# Varying a nanobody against the flagellar protein FliL

A protein surface where strands meet helices sets a binder several chemical tasks at once. Exposed backbone groups need hydrogen-bond partners, nonpolar side chains need shelter from water, and the charged residues around them must stay solvated or find a partner. The target here, FliL from Enterobacteriaceae, presents such a surface to a nanobody (VHH).

The target sequence: MYIGVTLRLKDEATRARLNEYLPEVRSRLLLLFSRQNAAELSTEAGKQKLIAAIKETLAAPLVAGQPRQVVTDVLYTAFILR

The starting nanobody: QVQLVETGGGLVQPGGSLRLSCTASGFTFGRYFDNWVRQAPGKGLEWLSGINYDGSRAYYVDSVKGRFTISRDNAKNTLYLQMNSLQPDDTAVYFCARGDDDFDPEFQIAAYWGQGTQVTVSS

All structures here are predicted, and every binding outcome is computed from their interfaces rather than measured. Residues are numbered sequentially along each chain, with no antibody numbering scheme.

In the starting model, the nanobody's third binding loop, CDR3, pairs its backbone with a target strand at V5 and L7 and extends side chains toward the helices. The nanobody's framework residues V37, L45, W47 and W113 gather around target L75. Each variant is compared with the template, meaning the best design so far.

## Q108L

Replacing the CDR3 glutamine with leucine decreases predicted affinity. Q108 forms backbone hydrogen bonds with target V5 and L7, and it both rests against and hydrogen-bonds to target T6. The leucine variant has no reliably modelled binding position. A purely aliphatic side chain may suit this spot poorly.

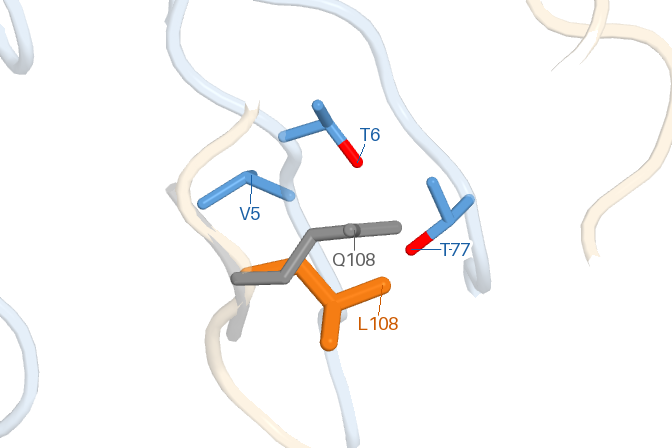
Q108L beside target V5, T6 and T77, with the old side chain in gray, the new one in orange and target residues in blue. In every panel, a dashed line is a polar contact in that particular model; some don't hold up in repeat predictions, and the text doesn't count them.

## Y112H

Histidine at this CDR3 position leaves predicted affinity about the same. Y112 hydrogen-bonds to target E12 and R15 and lies against R15, whereas the smaller H112 only grazes them. These polar contacts seem to add little, perhaps because water competes for them. The template keeps tyrosine.

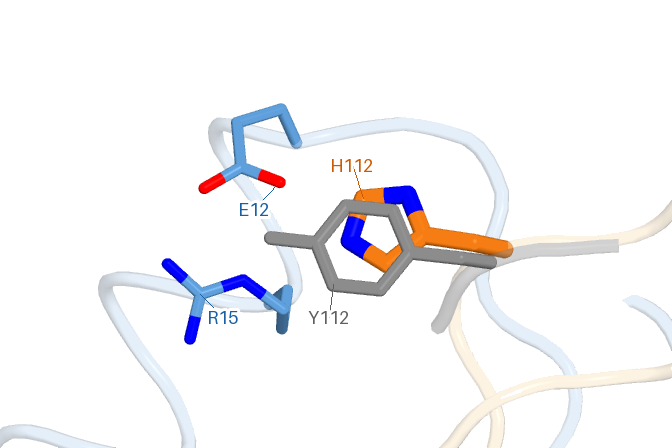
Y112H with target E12 and R15.

## A110F

With phenylalanine in place of this CDR3 alanine, the nanobody is predicted to bind worse. A110 pairs its backbone with that of target L7, and the variant cannot be placed on the target with confidence. A bulky ring may obstruct the close approach that backbone pairing requires.

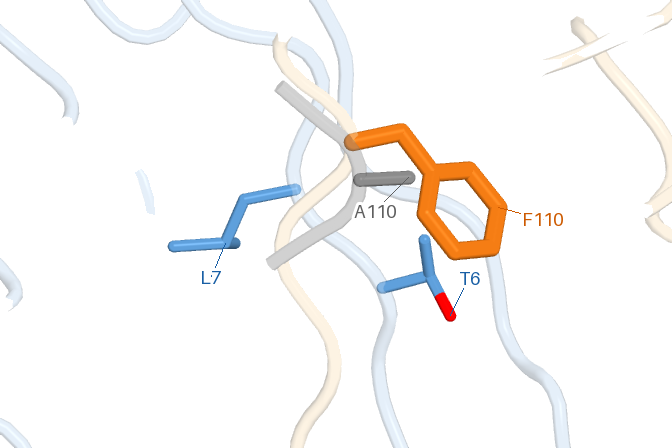
A110F next to target T6 and L7.

## D102N

Exchanging this CDR3 aspartate for asparagine makes little difference to predicted affinity. D102 only brushes target L22, and N102 has no consistent partner on the target. The negative charge appears dispensable at this peripheral position, and the template stays as it is.

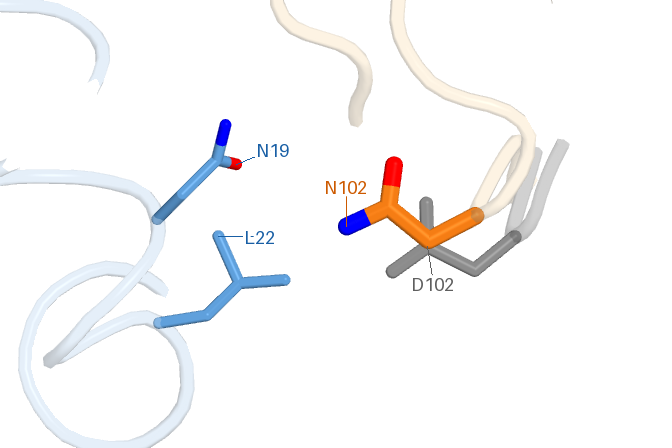
D102N near target N19 and L22.

## E106F

This CDR3 variant is predicted to bind about as well as the template. E106 lies against target Y2, makes a backbone hydrogen bond to it and pairs with the backbone of target V5. F106 keeps the Y2 packing and V5 pairing, loses the bond to Y2 and reaches target L30. The gain and loss may cancel, and the mutation is not adopted.

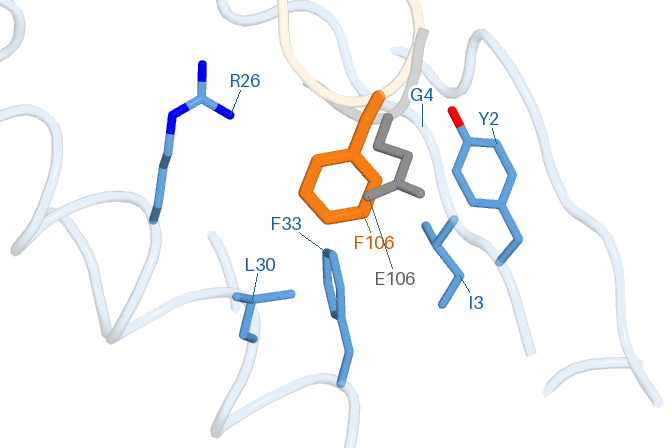
E106F among target Y2, R26, L30 and F33.

## F107N

Predicted affinity decreases when this CDR3 phenylalanine becomes asparagine. F107 nestles between target L7 on the strand and the helical residues L22, V25, R26 and L29. The variant yields no trustworthy complex. A small polar amide probably makes a poor filling for this largely nonpolar pocket.

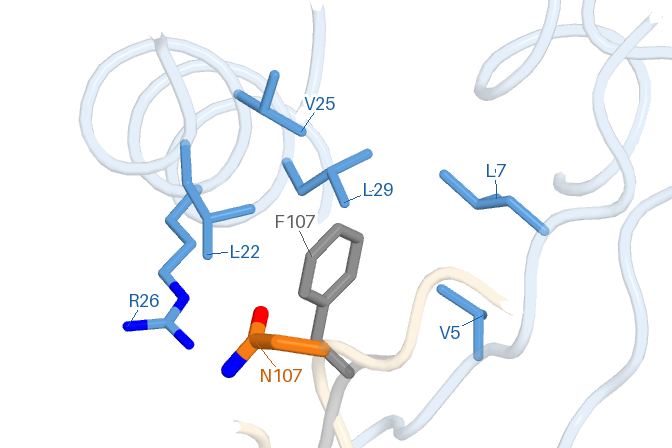
F107N surrounded by target L7, L22, V25, R26 and L29.

## F107E

Glutamate at the same position is predicted to bind far worse. The ring that fills the pocket is gone, and no dependable binding arrangement emerges. Target R26 offers a positive charge nearby, but that probably cannot repay the cost of stripping water from a carboxylate among leucines and valines.

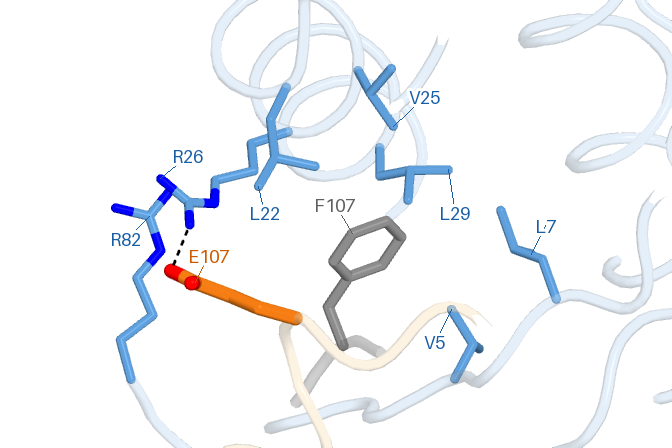
F107E with target L7, L22, V25, R26 and L29.

## P105A

Changing the CDR3 proline to alanine lowers predicted affinity. P105 makes a backbone hydrogen bond to target T77, while the variant's placement is uncertain. Proline restricts backbone rotation, so it may help hold the loop in a shape suited to the target.

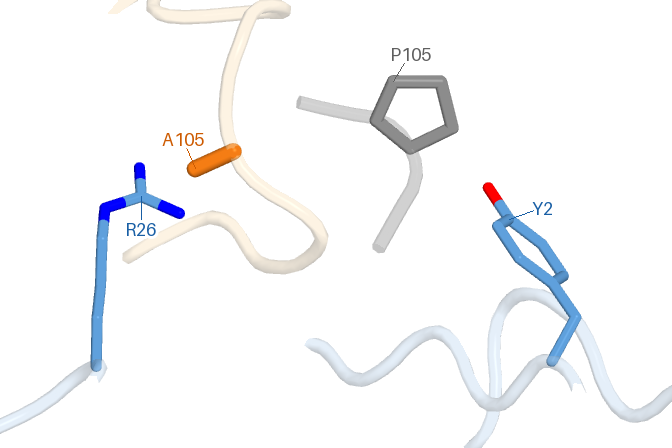
P105A near target Y2 and R26, with the variant overlaid on the template's pose.

## D102Q

Predicted affinity is essentially unchanged with glutamine at this CDR3 position. The faint contact between D102 and target L22 gives way to no lasting contact, despite the longer side chain. As with asparagine, the position seems to matter little, and aspartate stays.

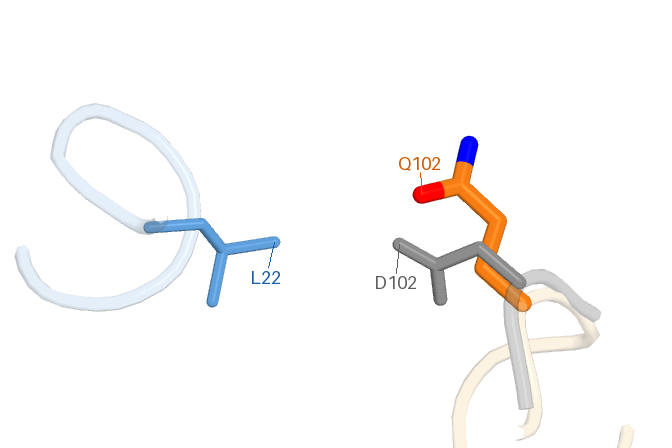
D102Q beside target L22.

## F107Q

The nanobody is predicted to bind worse with glutamine replacing F107. The ring's snug fit against the target's strand and helix is lost, and the model settles on no convincing complex. Glutamine is longer than asparagine and lacks glutamate's charge, so polarity is the likely problem common to all three.

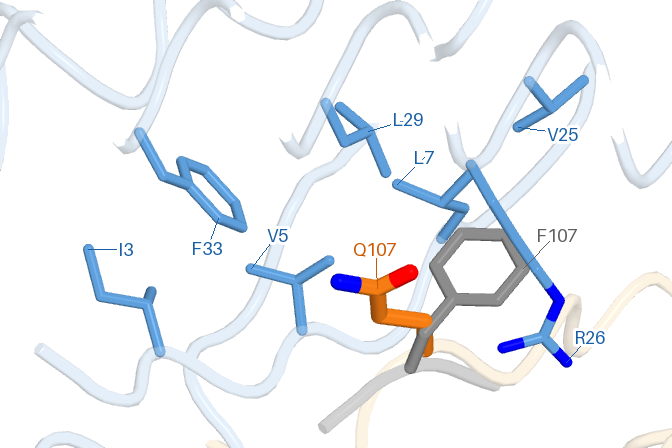
F107Q among target V5, L7, V25, R26 and L29.

## Q108N

Shortening this CDR3 glutamine to asparagine increases predicted affinity. N108 makes the same contacts as Q108: backbone pairing with target V5 and L7, plus a hydrogen bond and packing with target T6. The contacts therefore do not explain the gain, although a shorter side chain may give up less freedom on binding. Q108N joins the template.

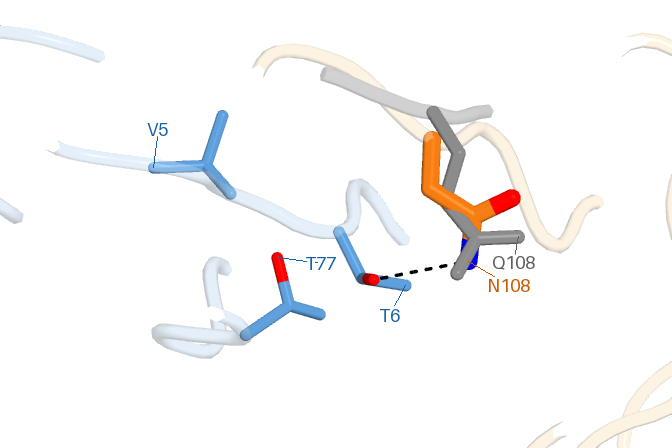
Q108N alongside target V5, T6 and T77.

## A110G

Glycine in place of the CDR3 alanine sharply decreases predicted affinity. A110 bonds to the backbone of target L7, but the glycine variant has no credible bound position. Glycine can form the same bond in principle, so extra flexibility is a plausible cause. Together with A110F, this suggests a need for a small residue that still restrains the backbone.

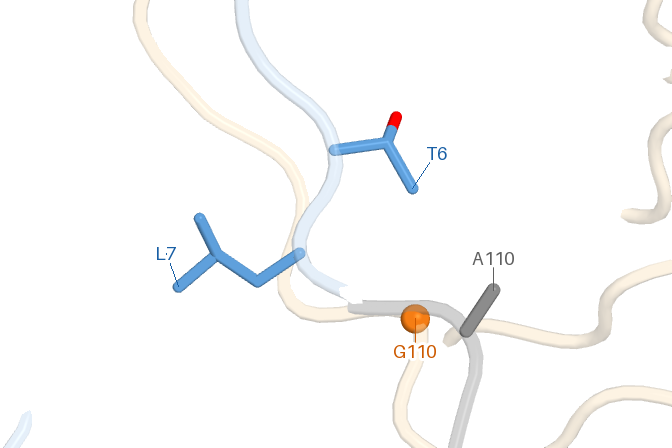
A110G beside target T6 and L7.

## D34M

This mutation in the first binding loop, CDR1, has no appreciable effect on predicted affinity. Neither D34 nor M34 keeps steady contact with the target. Elsewhere, nanobody R98 comes close to target R15, a potentially repulsive pairing of positive charges. The mutation is not carried forward.

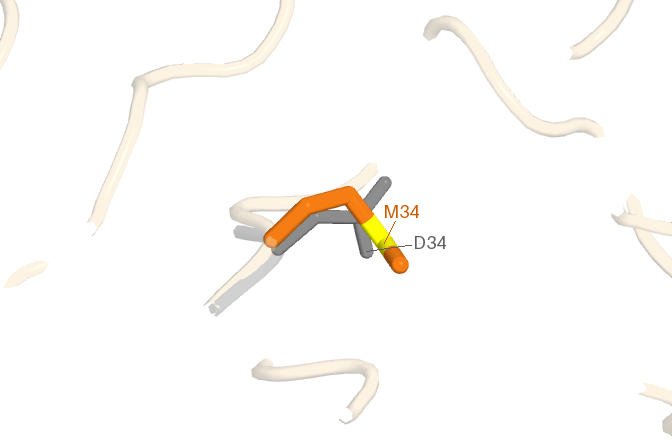
D34M, with no target residue near enough to be drawn.

## P105Q

With glutamine replacing the CDR3 proline, the variant is predicted to bind worse. In the current template, P105 rests on target Y2. Q105 hydrogen-bonds to Y2 and makes a backbone hydrogen bond to target T77, but nanobody N108 loses both its bond and its packing with target T6. As with alanine, removing proline may disturb the loop's shape, at a cost that new local bonds do not cover.

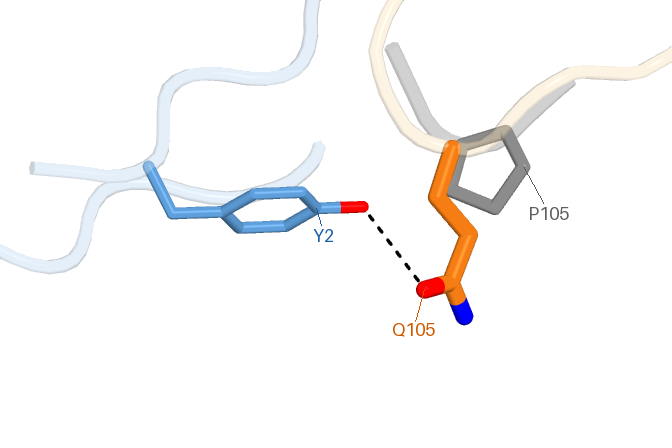
P105Q next to target Y2.

## N108Y

Predicted affinity increases when this CDR3 asparagine becomes tyrosine. Y108 preserves the backbone pairing with target V5 and L7 and still lies against target T6, but no longer hydrogen-bonds to it. Nanobody A111 also loses its packing against target R15.

These losses do not account for an improvement, but they show that the T6 hydrogen bond is optional in the model. Tyrosine's preference for strand conformations may help, and it shares with glutamine and asparagine a polar end that leucine lacks. The template now carries Y108.

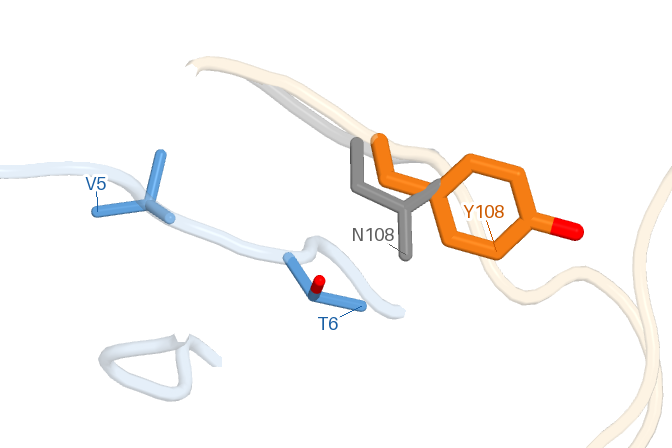
N108Y with target V5 and T6.

## A111I

Isoleucine at this CDR3 position decreases predicted affinity. A111 scarcely reaches target R15, whereas I111 presses against target D11, E12 and R15. Nanobody F107 gains packing with target V5, as does nanobody I109 with target L7, but P105 in the loop loses the backbone hydrogen bond it makes to target T77 in this template. A nonpolar branch may crowd the charged residues or shift the loop, so added contact need not be favorable.

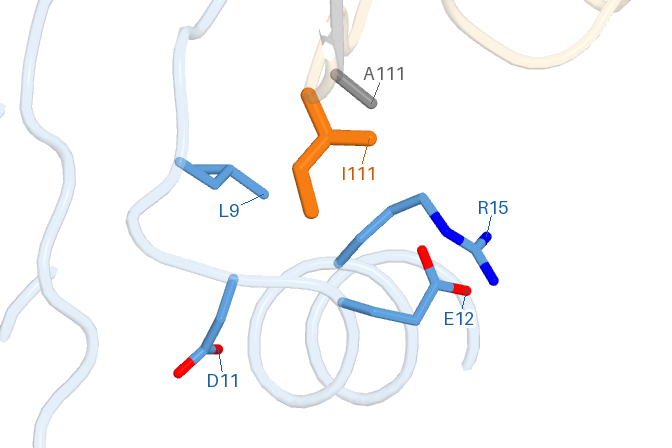
A111I among target L9, D11, E12 and R15.

## F103H

Swapping this CDR3 phenylalanine for histidine gives a variant predicted to bind much worse. F103 makes only glancing contact with target T77, yet without it the complex cannot be modelled reliably. So light a contact does not explain so large a loss. The nonpolar ring may support the fold of the loop itself.

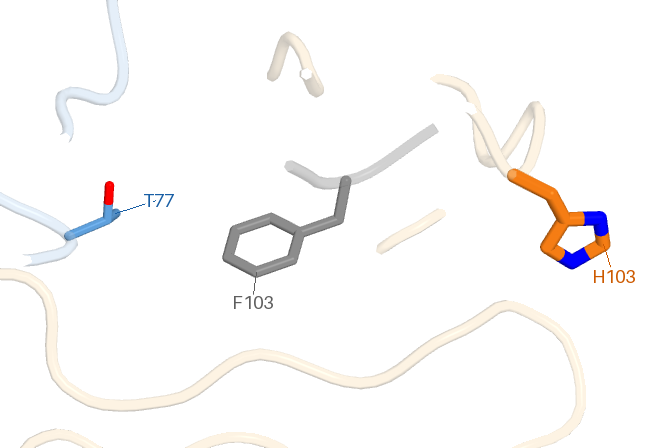
F103H near target T77, with the variant overlaid on the template's pose.

## F107L

Leucine in place of F107 greatly increases predicted affinity. L107 retains the contacts with target L7, L22, R26 and L29, though not V25, and nanobody Y108 no longer rests on target T6. The contacts alone do not explain the gain. Unlike asparagine, glutamine and glutamate, leucine keeps the pocket's occupant nonpolar, and it may fit more comfortably than a rigid ring. F107L enters the template.

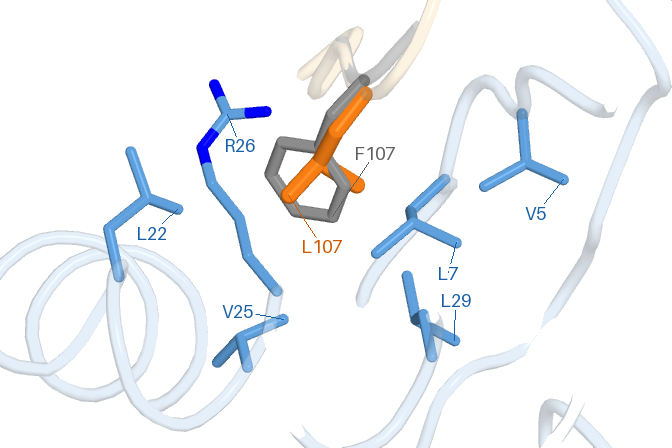
F107L surrounded by target L7, L22, V25, R26 and L29.

## F107L+Q108Y

The best design overall carries F107L+Q108Y, with position 108 reached by way of asparagine. It is predicted to bind far better than the starting nanobody, and its interface is modelled with confidence.

Its sequence: QVQLVETGGGLVQPGGSLRLSCTASGFTFGRYFDNWVRQAPGKGLEWLSGINYDGSRAYYVDSVKGRFTISRDNAKNTLYLQMNSLQPDDTAVYFCARGDDDFDPELYIAAYWGQGTQVTVSS

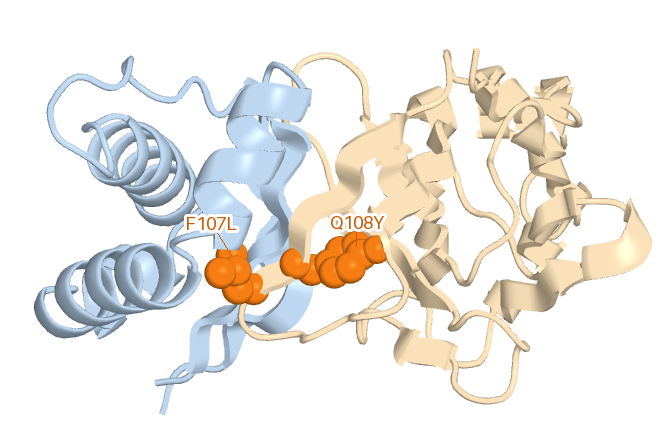
The whole final complex, with the target in pale blue, the nanobody in pale orange and the side chains of F107L+Q108Y as orange spheres.

## What FliL wants from a binder

The predictions favor a CDR3 that runs along the target strand, with binder positions 106, 108 and 110 bonding to the backbone of target V5 and L7. Of the residues tried, tyrosine does best at 108 and alanine at 110, while 106 accepts glutamate or phenylalanine. Binder position 107 calls for a nonpolar side chain, preferably leucine, in the pocket formed by target L7, L22, R26 and L29. Proline at 105 and phenylalanine at 103 are also favored, possibly for shaping the loop.

In the final model, binder I109 covers target L9, R15 and L18, binder D104 and E106 form salt bridges with target R26, and the framework's V37, L45, W47 and W113 surround target L75. Apart from E106, these binder residues are untested, so their importance rests on contacts alone. Binder positions 34, 102 and 112 tolerate the mutations tried.

The predictions argue against polar or charged residues at binder position 107, leucine at 108, glycine or a bulky ring at 110, isoleucine at 111, histidine at 103, and giving up the proline at 105.